# Reading a minibinder interface on HypA

The target is the hydrogenase maturation factor HypA from Bilophila.

Target sequence: MHEASIVAGMMHILEDEARRHNVSRITRVRLSVGLFTAVEPKTLEACFELYAEGTAAEGAELDITTVPAEGRCLECGHGFPMTSPRCRCPECGSLRLEGKGGRDFLITGIDAC

Starting minibinder: SRRLRRELRRVLRASEAEWEALLAGLDAEQMFRFQQIMAAEGVSEERYDAIGDAFMRVWERQQQ

Predicted complex (target, then binder):
Amino acid sequence: MHEASIVAGMMHILEDEARRHNVSRITRVRLSVGLFTAVEPKTLEACFELYAEGTAAEGAELDITTVPAEGRCLECGHGFPMTSPRCRCPECGSLRLEGKGGRDFLITGIDAC
Amino acid sequence: SRRLRRELRRVLRASEAEWEALLAGLDAEQMFRFQQIMAAEGVSEERYDAIGDAFMRVWERQQQ
């Protein structure tokens, strides 16, 4: 499962961070996930809950923010943040679009006690 | 790609009741390309919108 592999890598990072900073409990993990990263947030949350059992991150909230891709109109050249896979150029209404980026996956913050 | 165009033709020939199931396997980038192909192939705006609406219902459920 794609999400399971991602979470396994995530847990490795979180456990290392907990060890490094003498953290006994992680309460929240913040993620930035690109539009085109092919990650289903609900599935990622479910996998995280399972993999966190028995670790410092057990019961932690997973806070996912979706990051836009970079859209560009091939008709008028306008650049715009692409927040949905279904979109039109906001300037001219064209469907002829180029989409770039939006493949990031980053842990952007951890809350601990 | 040829595989994505084949999947598009399958959706275009299917009934509306079948669209959500056929579209459920697409990720956001594949759907973005799917819509670009439909626009390039001259699919009617009505059909483009109806298929797009079906995809967005599936995709939004996956985000919640």

All structures here are predictions, and every change in binding was computed from them rather than measured.

## Helix 3 and its neighbours

The first trial, E29→S + F32→Y, ranked lower than the starting design, which remained the baseline. Serine stayed against target F36 but gave up the salt bridge to target R103. The tyrosine hydrogen-bonded to the backbone of target L97 and G99, while binder Q36 lost its bond to target L95. The new hydrogen bonds apparently did not repay those losses.

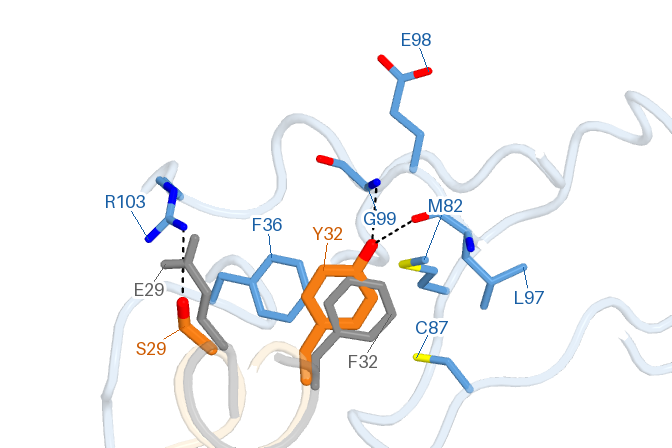
E29→S + F32→Y near target F36, L97, G99 and R103, with old side chains gray, new ones orange and target residues blue. Only one of the repeated predictions is pictured each time, with dashes for its possible hydrogen bonds; the text counts only contacts that most of the models share.

Q35→F + G52→I also ranked lower. Binder Q35 had rested against target R86, which G52 only grazed from helix 4. The variant could not be placed reliably, so crowding of the arginine by larger, nonpolar side chains is only a guess.

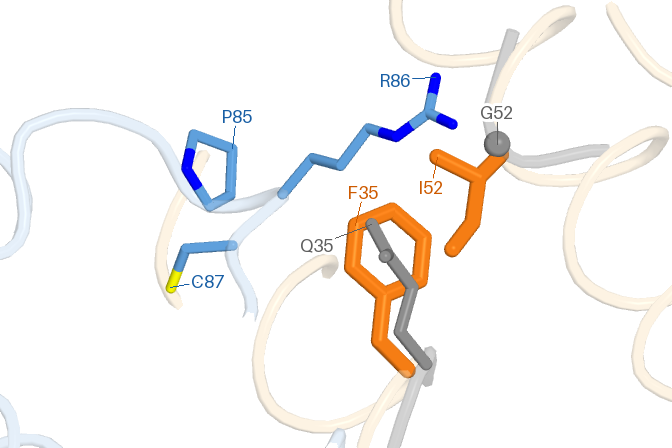
Q35→F + G52→I beside target P85, R86 and C87.

With D27→L + Q36→D, the design ranked far lower, and its docking was uncertain. Binder D27 had touched target A38, and Q36 had hydrogen-bonded to the backbone of target L95 and L97. Aspartate is shorter than glutamine and lacks its amide donor, so it probably could not keep those bonds.

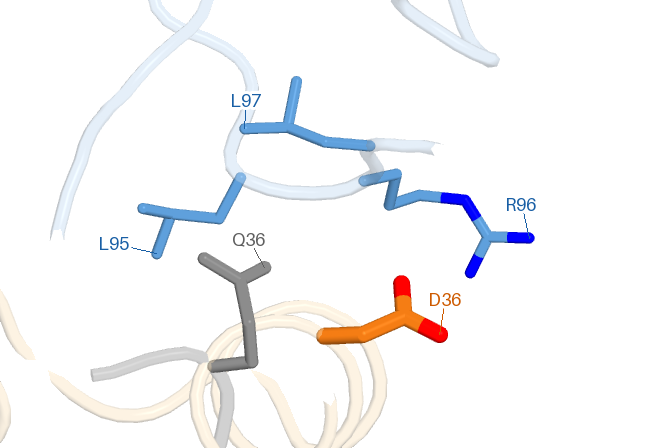
Q36→D beside target L95, R96 and L97.

E29→I + Y48→E came out far lower too, with no dependable binding geometry. Isoleucine could not replace the charge that binder E29 offered target R103, and glutamate put a charge where the Y48 ring had covered target L95. Either mismatch could have contributed.

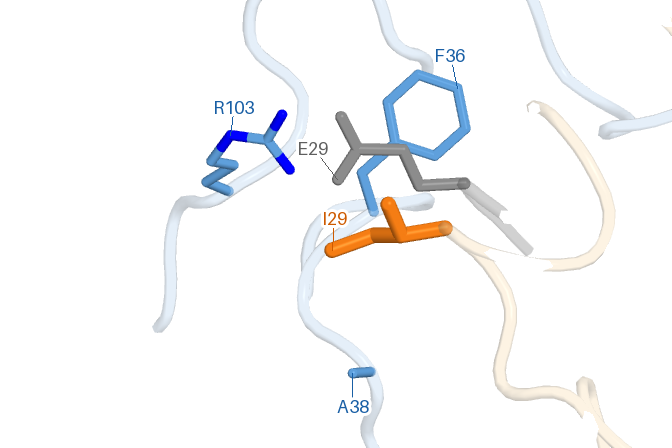
E29→I laid onto the earlier design's pose, near target F36, A38 and R103.

The pair A28→S + F32→Y ranked far lower. Binder A28 had been tucked among target L35, F36 and P85, while F32 lay across target F36, M82 and L97 to G99. The new complex was too uncertain to read, but both mutations added hydroxyls to a largely nonpolar patch, where shedding water can be costly.

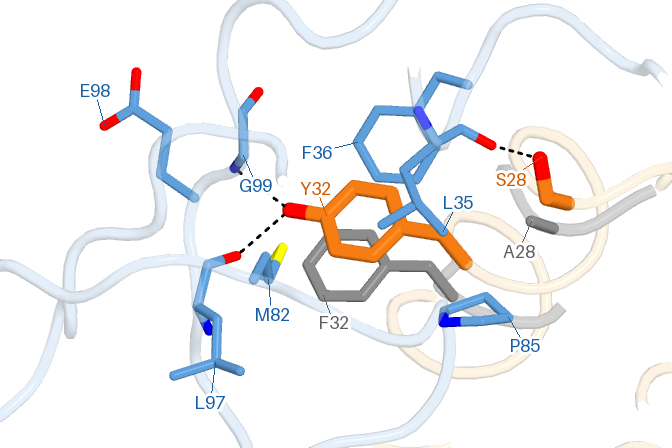
A28→S + F32→Y among target L35, F36, M82 and P85.

## The loop and the flanks of helices 3 and 4

D27→F + A39→L ranked higher and became the baseline. In the binder's loop, phenylalanine extended the contact from target A38 to V39 and E40. On helix 3, leucine kept target L95 and also reached R96. Covering more surface, and removing an acid near target E40, plausibly outweighed the loss of the salt bridge between binder E45 and target R88, though the mutations' shares cannot be separated.

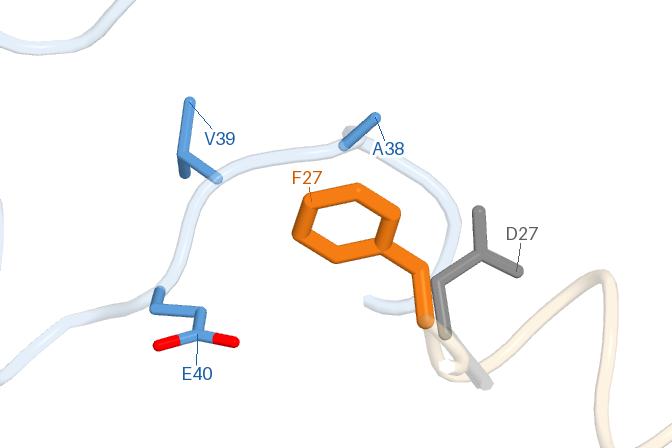
D27→F alongside target A38, V39 and E40.

Against this baseline, A28→L + W59→I ranked far lower. Binder A28 and W59 had both met target L35 and P85, from different helices. No trustworthy arrangement emerged for the variant, but leucine may have overfilled a tight spot while isoleucine failed to span the area under the indole.

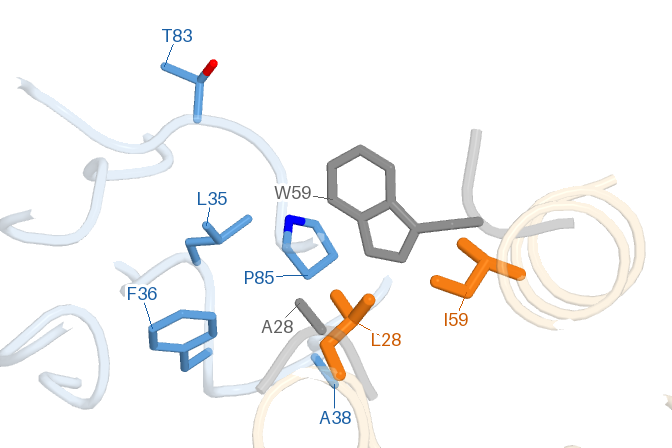
A28→L + W59→I around target L35, F36 and P85.

A lower rank followed E29→W + D49→W. Binder W29 lay against target F36 and R103, and W49 spread over target R86, R88 and L95. The acids' salt bridges to R103 and R86 were gone, however, suggesting that these arginines were better served by opposite charges than by broad rings.

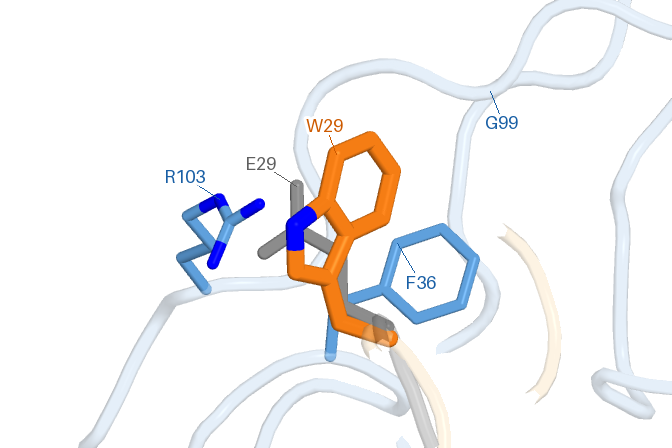
E29→W near target F36, G99 and R103.

E29→P + Q63→Y ranked far lower. The tyrosine kept the contact with target P41 and added a hydrogen bond to the backbone of V39. Proline still touched target F36 but could not pair with R103. Farther along helix 3, binder Q36 lost its bond to target L97 and L39 left target R96, so the helix may have been seated less well.

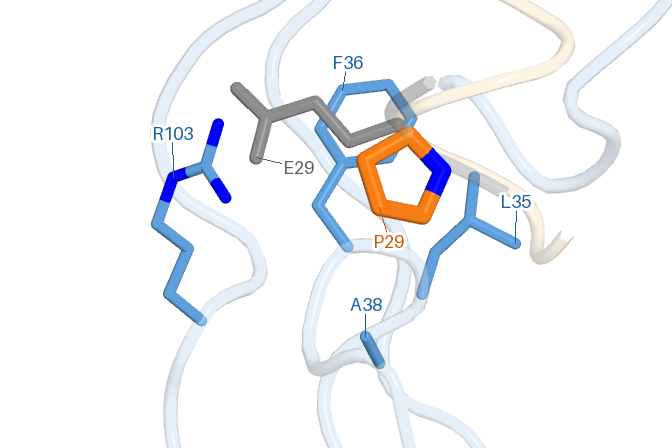
E29→P near target L35, F36, A38 and R103.

M56→E + W59→F likewise landed far lower, without a reliable placement. Binder M56 had leaned on target R86, and W59 on target L35 and P85. Glutamate might seem a natural partner for arginine, but both mutations reduced the nonpolar surface of helix 4, which may have mattered more.

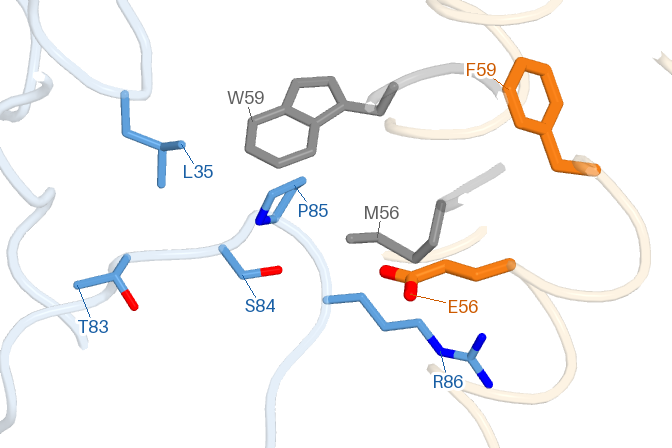
M56→E + W59→F laid onto the earlier design's pose, beside target L35, P85 and R86.

## The rim of the interface

E7→L + A40→D ranked higher, and both mutations were carried forward. Binder position 7, on helix 1, made no lasting contact before or after. Position 40 had also been free, but aspartate there formed a salt bridge with target R96. The backbone of binder L39 gained a hydrogen bond to that arginine, and binder M31 and M56 settled against target P85. The new charge pair is the likelier explanation, although it was not tested alone.

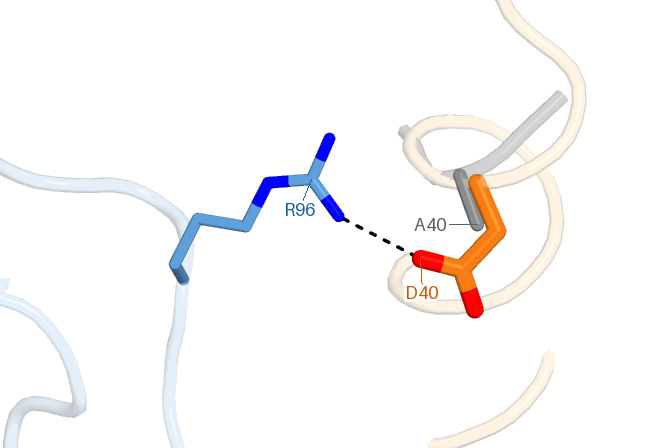
A40→D beside target R96.

The next trial, F27→N + W59→F, ranked lower than the updated baseline. Asparagine reached only target A38, giving up V39 and E40, and the smaller ring at binder position 59 kept target P85 but lost L35. Binder M31 and M56 also came away from P85. The result was consistent with a need for large side chains at one or both sites.

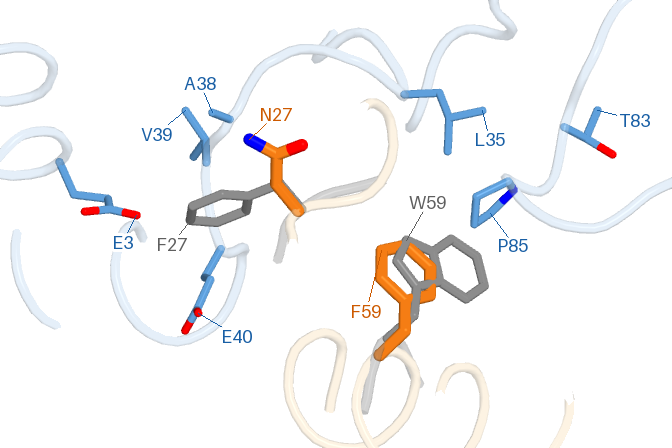
F27→N + W59→F with target L35, A38, V39, E40 and P85.

F27→R + Q63→F ranked far lower. Arginine found a salt bridge with target E3 and still touched E40, but left A38 and V39. Phenylalanine met target P41 as glutamine had. Binder F55 replaced M31 and M56 against target P85, and the backbone bond between binder Q62 and target K42 disappeared. Here a new charge pair seemingly could not offset the contacts lost.

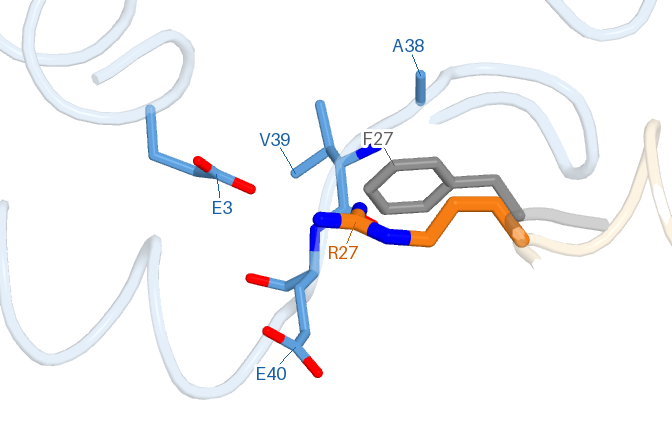
F27→R near target E3, A38, V39 and E40.

## The central patch and helix 4

F32→N + G52→W fell far lower in the ranking, and the binder's position was left unresolved. Asparagine removed the ring that had lain across target F36, M82 and L97 to G99. Tryptophan added great bulk where glycine had only brushed target R86. A cavity at one site and crowding at the other are both plausible.

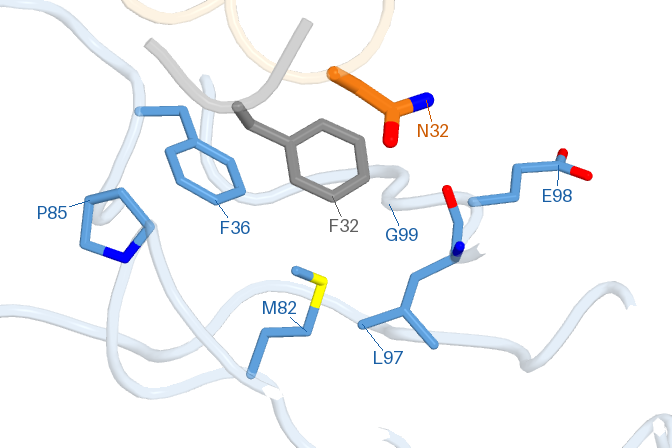
F32→N among target F36, M82, P85, L97, E98 and G99.

W19→Y + Q62→R left the rank essentially unchanged and was not kept. Binder position 19, on helix 2, had no persistent contact with either ring. R62 formed a salt bridge with target E40 but lost the backbone bond to target K42, which binder Q64 now engaged. Binder F55 again replaced M31 and M56 at target P85. Gains and losses may simply have cancelled.

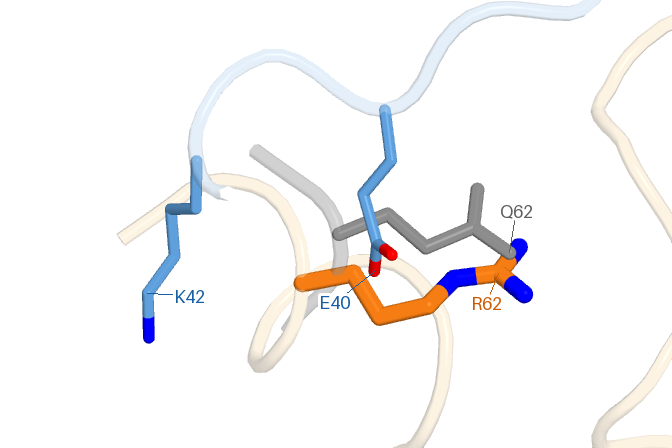
Q62→R beside target E40 and K42.

F32→Y + Q36→M ranked lower. Tyrosine preserved the phenylalanine's contacts and added hydrogen bonds to the backbone of target L97 and G99. Methionine only skimmed target L95 to L97, without the glutamine's hydrogen bonds, and binder Q62 lost its bond to target K42. As in the first trial, the tyrosine's bonds did not appear to compensate for losses elsewhere.

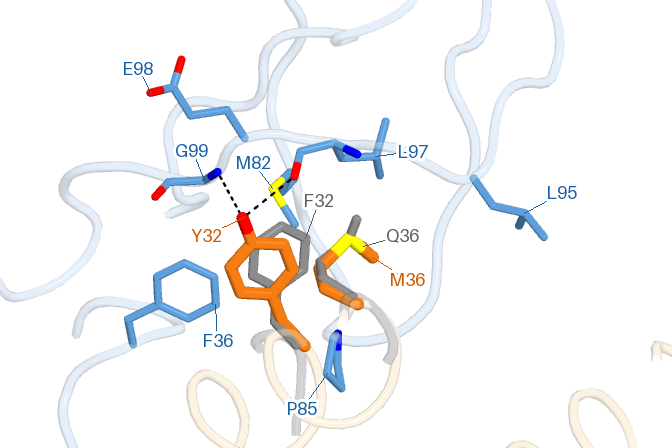
F32→Y + Q36→M near target F36, M82, L95, L97 and G99.

For F32→W + M56→D, the rank was far lower. The indole reached target P85 but lost L97, and aspartate traded methionine's contacts with target P85 and R86 for a salt bridge to R86. Binder Q36 lost its bond to target L97, Q62 its bond to target K42, and Q63 its contact with target P41. Such scattered losses suggest a poorer overall fit.

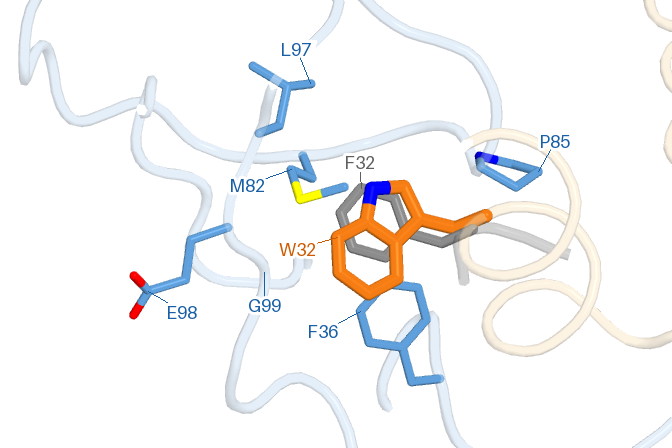
F32→W among target F36, M82, P85 and L97.

Q30→E + F55→I ranked higher and was kept. Binder position 30 made no consistent contact either way, and isoleucine gave up the faint touch of F55 on target R86. Elsewhere, binder F32 gained target P85, Q35 hydrogen-bonded to target R86, and Q36 closed against target L97. Meanwhile R86 lost its salt bridge with binder D53 and its bond to the backbone of binder D49. The mutated residues' own contacts do not explain the gain, which may have come indirectly from better seating of helix 3.

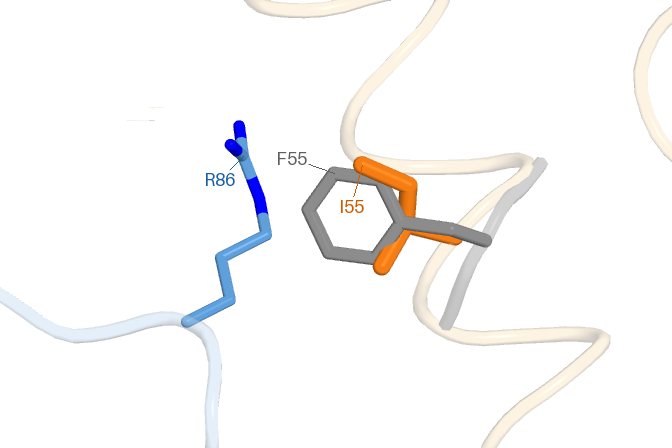
F55→I near target R86.

## What HypA wants from a binder

The best design carried E7→L + D27→F + Q30→E + A39→L + A40→D + F55→I. It ranked far higher than the start, and its interface was predicted with confidence.

Final sequence: SRRLRRLLRRVLRASEAEWEALLAGLFAEEMFRFQQIMLDEGVSEERYDAIGDAIMRVWERQQQ

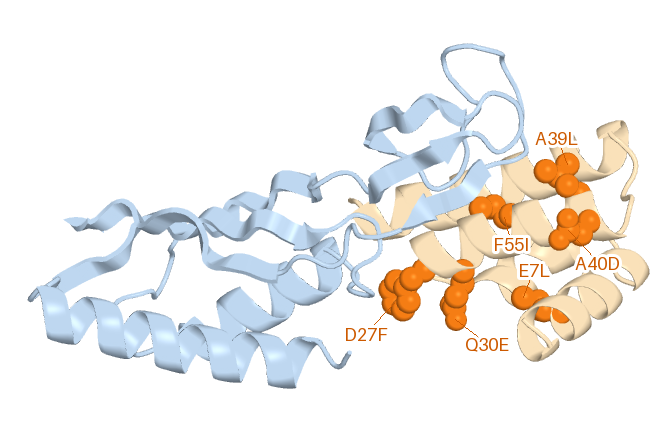
The whole final complex, with the target pale blue, the binder pale orange and side chains that differ from the start as orange spheres.

Because mutations came in pairs, preferences at single positions remain inferences. The predictions favor a closely fitted nonpolar centre over target L35, F36, M82 and P85. On the binder, that means a small alanine at 28, phenylalanine at 32, methionine at 56 and tryptophan at 59. Around them, phenylalanine at 27 covers target A38 to E40, while leucine at 39 and tyrosine at 48 cover target L95.

For polar contacts, the predictions favor glutamine at binder position 36, bonding to the backbone of target L95 and L97, and glutamine at 35, bonding to target P85 and R86. Acids belong opposite the target's arginines, with binder E29 facing R103, D40 facing R96 and D49 facing R86.

The rankings argue against adding polarity or bulk at binder positions 28 and 32, shrinking the rings at 27 and 59, replacing E29 or Q36, and putting acids at 48 or 56. An extra hydrogen bond or salt bridge was no guarantee of better predicted binding, and it looked most useful when added at a previously free position with the central contacts intact.